The target was an HTH marR-type domain-containing protein.

Target sequence: MKLEDLITRFSSTTKNQRKAIFSTLFIAGNKLQTLFDNHIPEVSLKQFMLLSVIRQSKEPLTFTQLGNLLGCSRQNIKKIADVLAKKGFINIKQSPNDTRAMCICPTEKANDYFQKDFSEHQAELEYLFEVYTDEEIEMLFVLLSKLYAGIENLEKKIDSGKRRLKSNESNRNL

Starting binder sequence: MKRRFRRLFRRFLRFLARRLRRNNDRRTRRIARRGAGAFLIAMQFAGFDPDDPDDEEIQREFRDFSRRYL

The two are predicted to dock like this:
């Protein structure tokens, strides 16, 4: 059974749609990462994401700051950054604000890559979105942006559940 | 593509700012940082050049948001 067939079957009710959306975020994400890594020769998707944040922020960022922006550990950032540094895309140097911290800035090679080489790959990315109208793209963007609020709400509900369980345990001892 | 991206970007930043004005706790800021990171990646995919003056307005808007809220 193809992924499209599964989505169609689950789209018949809102409850099933929520389950399918939750699962699709992970499955589609993994497939897109594999496709990127196999097709783009200069960088992996994770390397591209880190390099993009570094370049677009226009200021040196520490491993901790990058971990906050990308949602991964400082150790994971360091591993990716070491590869990008060996490829000549970034420089790792002492932070101007904290000499015990390292920070990252892009090289001229990185600027040349995005200006020259990546534009061809950017055009290829548009094939992914050819199945959508412009109106559907805008709606998808807005709805996915709301997911950050959904994650916040989920975390709050989980934390509130933990506090309620603690309170119930205390009351049992009274 | 860039004109549409700017409109959606401003909408996204206003969404994040609205949430942070209502609740600026540690969790809300952490999630906003994730959104900002995803958006910096999206700017790169959209072909924004941080050194191009034609792209400066949206870069300034992001820096102002980041300084104020992040």
């Amino acid at each position: 059974m193809k992924l499209e067939d599964l989505i169609t079957r689950f789209s018949s009710t809102t409850k099933n749609q929520r389950k399918a959306i939750f699962s699709t975020l992970f499955i589609a994400g993994n497939k897109l990462q594999t496709l990127f890594d196999n097709h783009i020769p200069e960088v992996s998707l994770k390397q591209f994401m880190l390099l993009s944040v570094i370049r677009q922020s226009k200021e040196p960022l520490t491993f901790t700051q990058l971990g906050n922006l990308l949602g991964c550990s400082r150790q994971n950032i360091k591993k990716i950054a070491d590869v990008l540094a060996k490829k000549g895309f970034i420089n790792i140097k002492q932070s101007p604000n904290d000499t015990r911290a390292m920070c990252i800035c892009p090289t001229e090679k990185a600027n040349d890559y995005f200006q020259k080489d990546f534009s061809e790959h950017q055009a290829e990315l548009e094939y992914l979105f050819e199945v959508y109208t412009d109106e559907e793209i805008e709606m998808l963007f807005v709805l996915l942006s709301k997911l950050y609020a959904g994650i916040e709400n989920l975390e709050k509900k989980i934390d509130s559940g933990k506090r309620r369980l603690k309170s119930n345990e205390s009351n049992r001892n009274l | 593509m860039k004109r549409r991206f700017r409109r959606l970007f401003r909408r996204f930043l206003r969404f994040l700012a609205r949430r942070l004005r209502r609740n600026n706790d540690r969790r809300t800021r952490r999630i906003a940082r994730r959104g900002a990171g995803a958006f910096l990646i999206a700017m790169q995919f959209a072909g924004f050049d941080p050194d191009d003056p034609d792209d400066e307005e949206i870069q300034r808007e992001f820096r102002d948001f980041s300084r104020r809220y992040l």

All structures and binding changes described here are computational predictions, not experimental observations.

As a result of the binder edits M to R at position 1, R to M at 27, R to S at 34 and G to A at 37, predicted affinity fell. In helix 2, M27 still lay against the target but lacked arginine's salt bridges to target E155 and D159, while S34 gave up a hydrogen bond to the backbone of target N68. Either loss may have mattered.

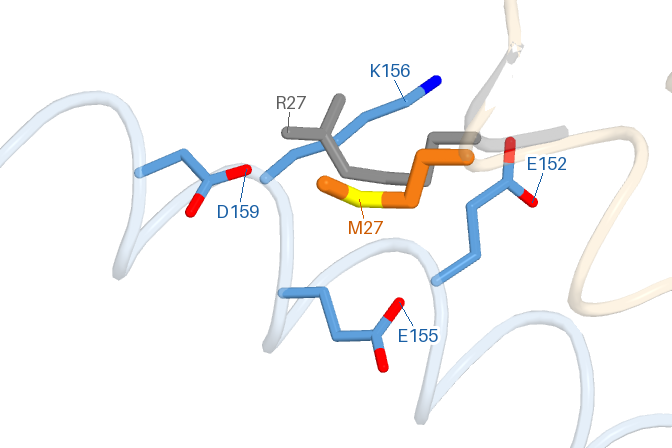
R to M at position 27 near target E155 and D159, with the old side chain gray, the new one orange and target residues blue. Throughout, dashed lines are the polar contacts of just the one model drawn; the text follows the consensus of the predictions, so the two can differ.

For M to S at position 1, L to K at 8, M to S at 43 and G to N at 47, the model expected binding to fall sharply. No reliable complex emerged. Binder L8, in helix 1, had rested on target E138 and F141, so a charge beside that aromatic ring was one possible cause.

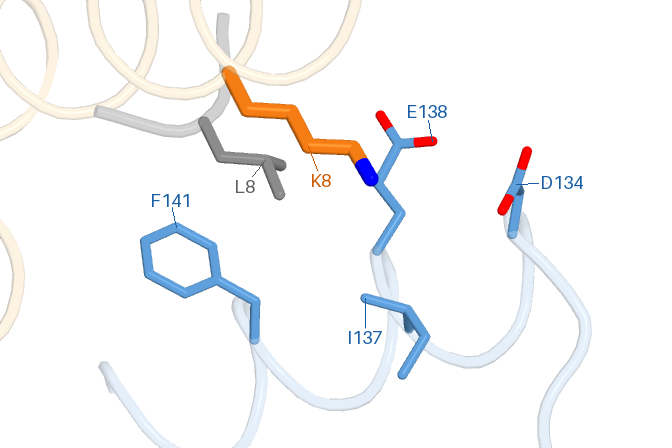
L to K at position 8, near target E138 and F141.

Through R to L at position 34, the binder's predicted affinity rose. This helix 2 residue left target N68 and G71 and settled against Y148, suggesting that a nonpolar contact with the ring was worth more than arginine's hydrogen bond. This candidate became the parent, the design on which further edits were made.

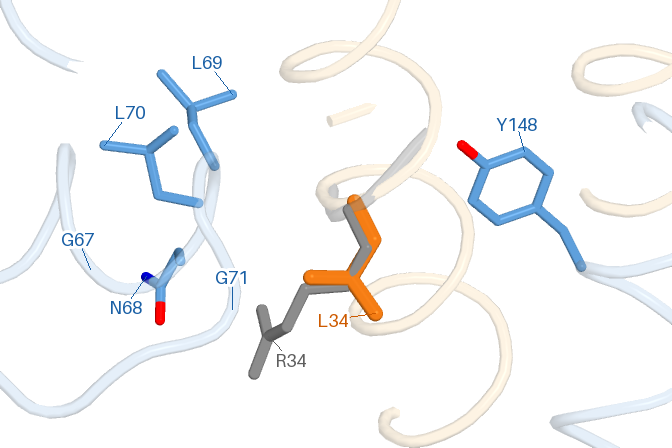
R to L at position 34, near target N68, G71 and Y148.

A candidate with Q to L at position 44 and P to E at 50 was predicted to come out far behind the parent. It could not be placed reliably. Leucine could not have supplied glutamine's hydrogen bonds to target R55 and Q56, and losing proline may have loosened the binder loop beside target R55 and K58.

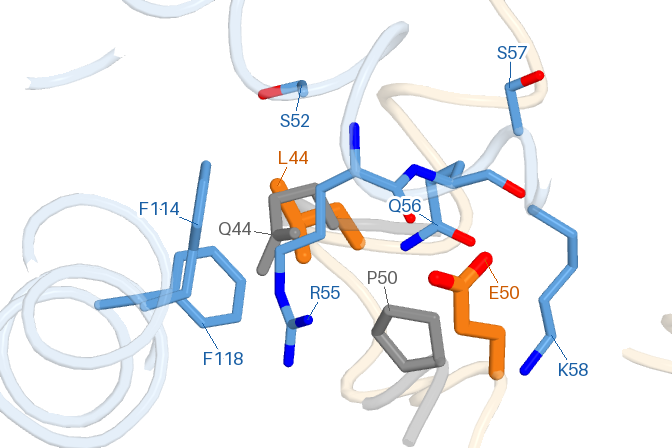
Q to L at position 44 and P to E at 50, near target R55, Q56 and K58.

In the candidate with G to A at position 35 and D to N at 51, modelled recognition of the target was intact. Alanine's methyl group reached target Y148, while neutral N51 lost a salt bridge to target K58. The effects may have cancelled, and neither edit was kept.

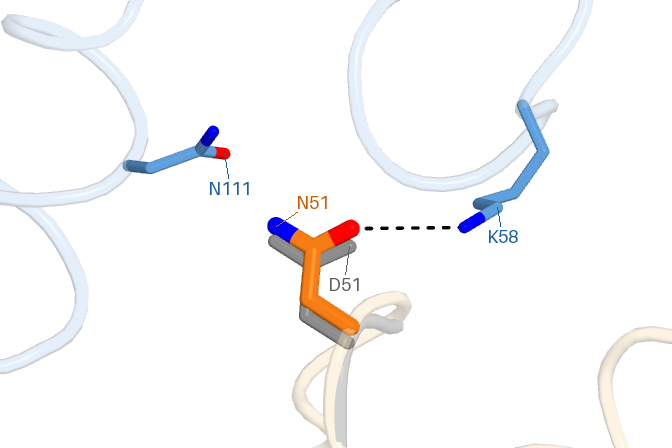
D to N at position 51, near target K58 and N111.

As a result of L to S at position 34 and M to F at 43, computed affinity declined. Serine hydrogen-bonded to the backbone of target N68 but abandoned Y148, whereas F43 leaned on target Q56 as methionine had. Losing leucine seemed the likelier cause.

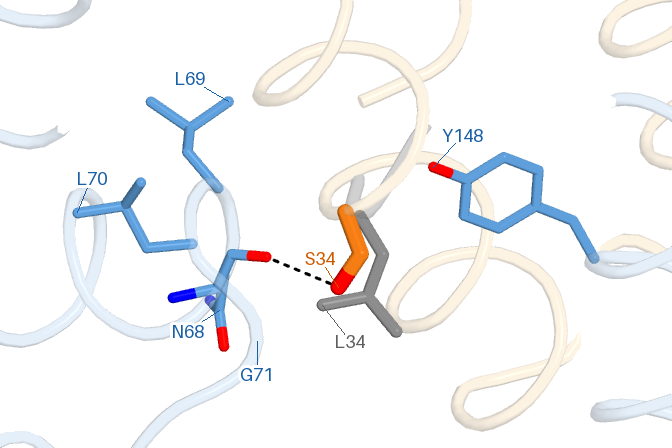
L to S at position 34, near target N68 and Y148.

For R to M at position 63, the model expected binding to hold. This helix 3 arginine had only grazed the target. Methionine met target E59, but contacts with target F141 and S57 slipped elsewhere, and the parent stayed.

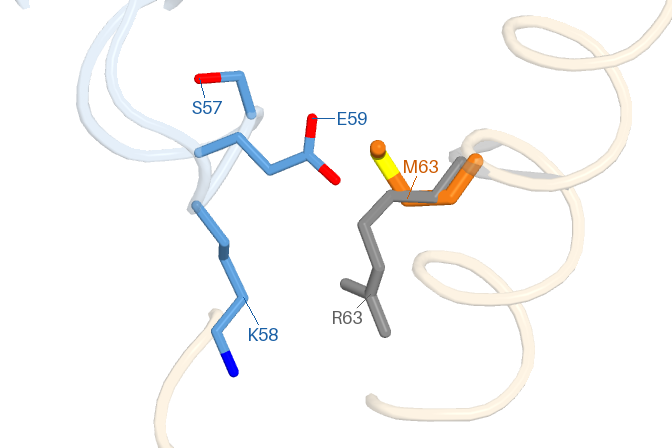
R to M at position 63, near target S57, K58 and E59.

With R to V at position 30 and R to A at 63, predicted affinity fell steeply. Neither new side chain kept hold of the target, and salt bridges vanished between binder R30 and target E155 and between binder D51 and target K58. Since position 63 had tolerated losing arginine, position 30 was the stronger suspect, though it was not changed alone.

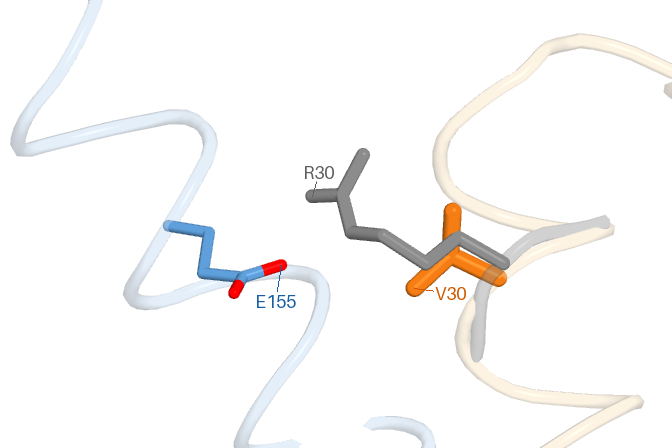
R to V at position 30, near target E155.

A candidate with M to I at position 1, R to V at 7, L to K at 40 and M to R at 43 was expected to trail the parent badly. Its placement was uncertain. Binder L40 had nestled against target V53, Q56 and S57, and new positive charges may have suited neither the nonpolar valine nor nearby target R55 and K58.

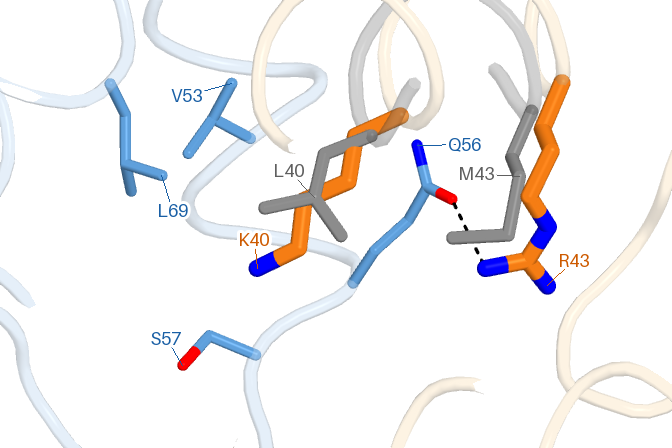
L to K at position 40 and M to R at 43, near target V53, Q56 and S57.

In the candidate with L to Q at position 34, predicted recognition was poorer. Glutamine lay against target G71 instead of Y148. This single edit supported the inference that position 34 benefited from a nonpolar side chain on the tyrosine ring.

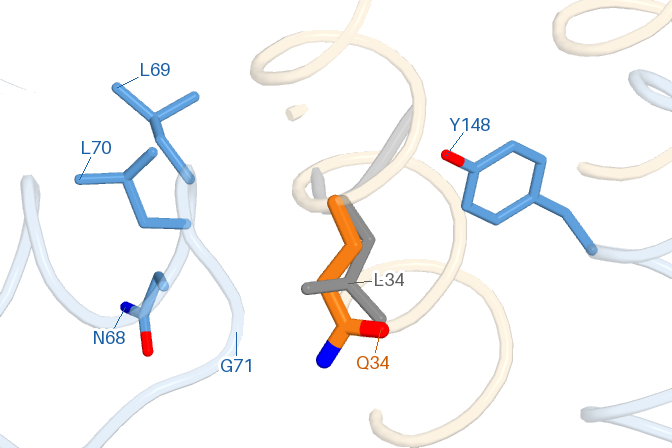
L to Q at position 34, near target G71 and Y148.

As a result of R to Y at position 27 and Q to H at 59, the binder gained predicted affinity. Tyrosine gave up the salt bridges but lay along target E155, K156 and D159, hydrogen-bonding to the last. Histidine preserved a hydrogen bond to target Q56 and added contact with K58. Both rings could combine packing with polar bonding, so either may have helped. This candidate became the parent.

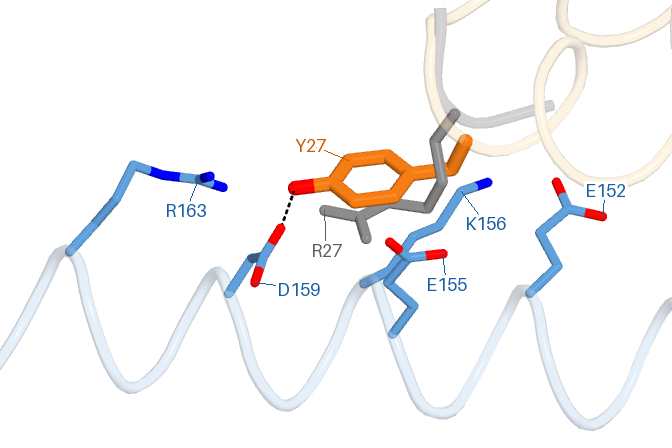
R to Y at position 27, near target E155, K156 and D159.

For G to N at position 47 and H to L at 59, the model expected binding to fall. N47 reached target Q122, but L59 lost the hydrogen bond to target Q56 and scarcely met K58, which probably outweighed the new contact.

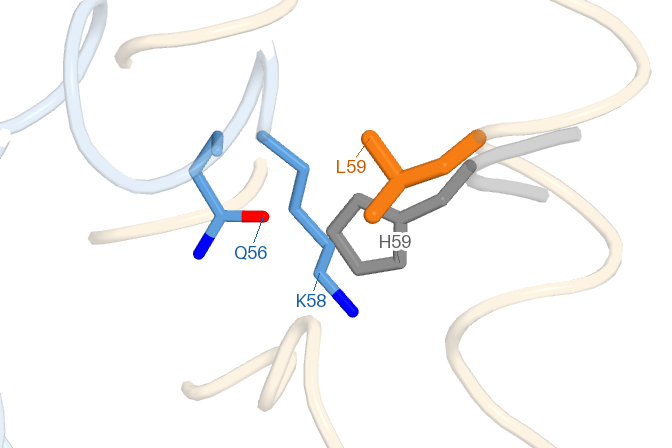
H to L at position 59, near target Q56 and K58.

With I to A at position 31, computed affinity held steady. The smaller side chain retained target Y148 while losing I151 and E152, so isoleucine's extra reach appeared dispensable. The edit was not carried forward.

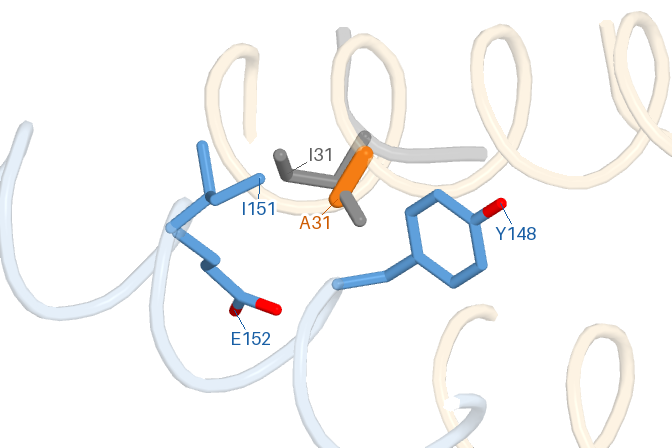
I to A at position 31, near target Y148, I151 and E152.

A candidate with H to E at position 59 was predicted to come out behind the parent. Glutamate formed a salt bridge with target K58 but lost the hydrogen bond to Q56, as leucine had. That bond seemed more valuable than pairing charges with a flexible lysine.

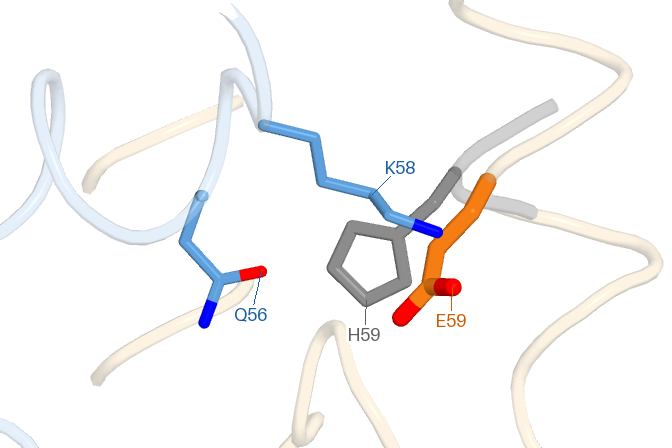
H to E at position 59, near target Q56 and K58.

In the candidate with R to Y at position 33, M to F at 43, Q to T at 44 and F to Y at 62, modelled recognition was better. Threonine, bearing both a methyl and a hydroxyl, sat among target F48, F114 and F118 and hydrogen-bonded to S52 and Q56, though no longer to R55. Y33 added target L69, Y62 reached target S57, and F43 stayed on target Q56. No edit could be credited alone, and all passed into the new parent.

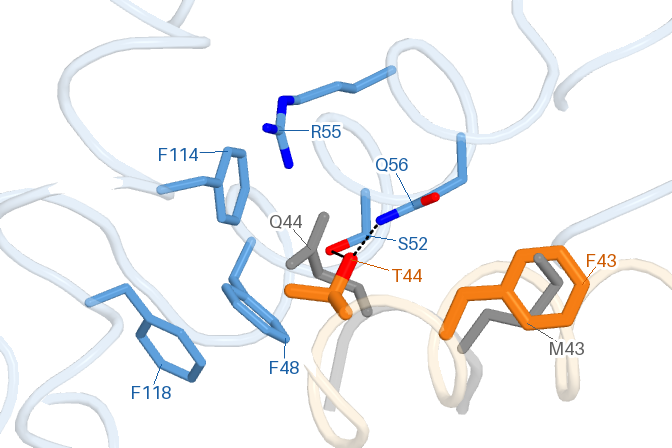
Q to T at position 44 and M to F at 43, near target S52, Q56, F114 and F118.

As a result of L to D at position 40, F to Q at 43, P to D at 50 and Y to W at 62, predicted affinity dropped greatly. No trustworthy bound structure was found. Binder L40 had touched target V53 and L69, nonpolar neighbors that would poorly repay stripping water from aspartate, although the other edits may have contributed.

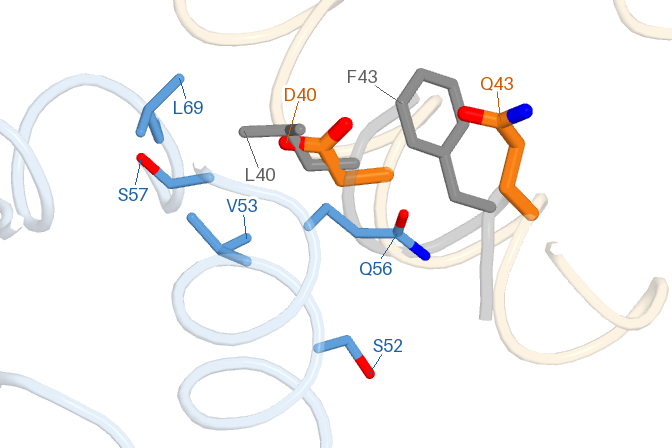
L to D at position 40 and F to Q at 43, near target V53, Q56 and L69.

For F to S at position 12, I to E at 31, L to M at 34 and G to A at 37, the model expected a large fall in binding. E31 and M34 both still met target Y148, but target E152 lost its salt bridge with binder R19 and its hydrogen bond with binder T28. The new negative charge nearby may have disrupted that network.

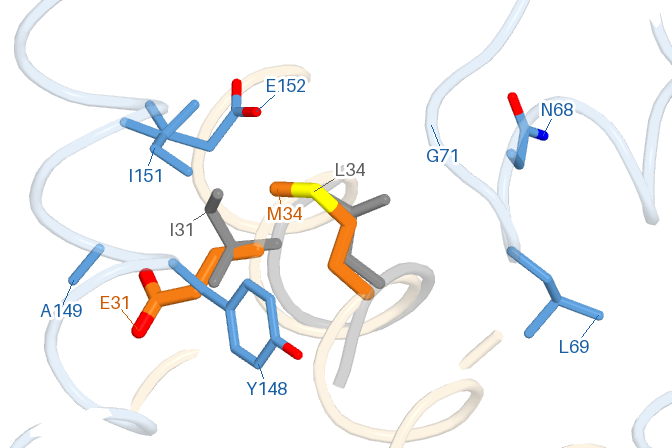
L to M at position 34 and I to E at 31, near target Y148, A149 and E152.

With Y to R at position 27, Y to Q at 33, T to Q at 44 and H to Y at 59, predicted affinity fell. R27 recovered its salt bridges and Y59 kept histidine's contacts, but Q33 lost target L69, and Q44 lost target F118 and the hydrogen bond to S52. The restored polar bonds apparently did not compensate.

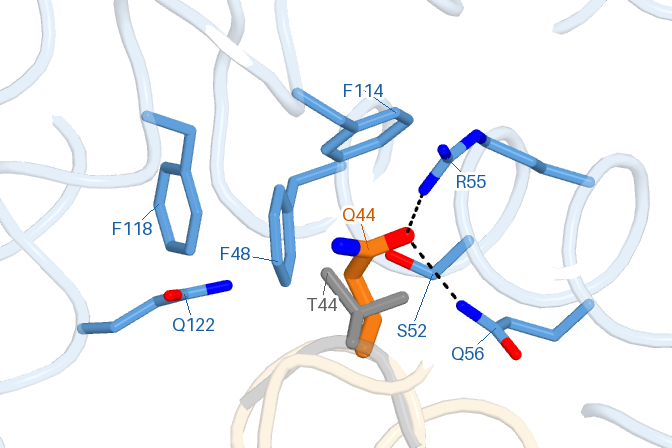
T to Q at position 44, near target S52, R55, Q56 and F118.

The best design carried Y27, Y33, L34, F43, T44, H59 and Y62. It had a confidently modelled interface and was predicted to bind far better than the start.

Final binder sequence: MKRRFRRLFRRFLRFLARRLRRNNDRYTRRIAYLGAGAFLIAFTFAGFDPDDPDDEEIHREYRDFSRRYL

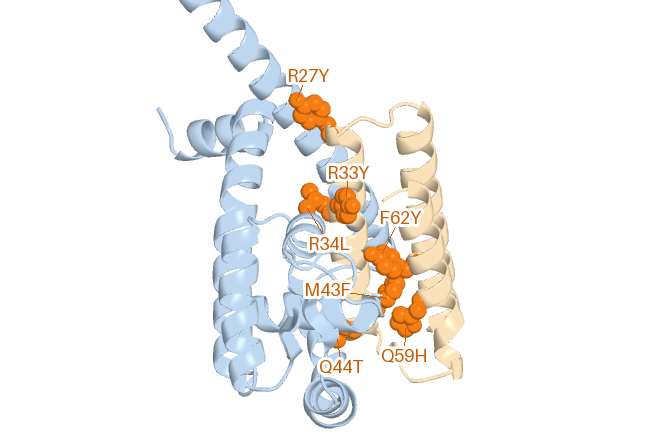
The final complex, with the target pale blue, the binder pale orange and side chains that differ from the start as orange spheres.

Overall, the predictions favored an interface carried by binder helix 2, with nonpolar side chains at position 34 against target Y148, at 40 and 41 against target V53, and at 45 against target F48 and F118. Leucine at 34 had the clearest support, while 41 and 45 were never varied. Around this core, they favored side chains that both packed and hydrogen-bonded: tyrosine at 27 for target D159, threonine at 44 for target S52 and Q56, and histidine at 59 for target Q56, though each arrived with other edits.

The predictions disfavored polar residues at binder position 34 and replacements at 59 that lost the bond to target Q56. On the weaker evidence of combined edits, they also argued against charges at binder positions 8, 31 and 40, and against removing binder R30 or P50. An added salt bridge was no guarantee of better predicted binding.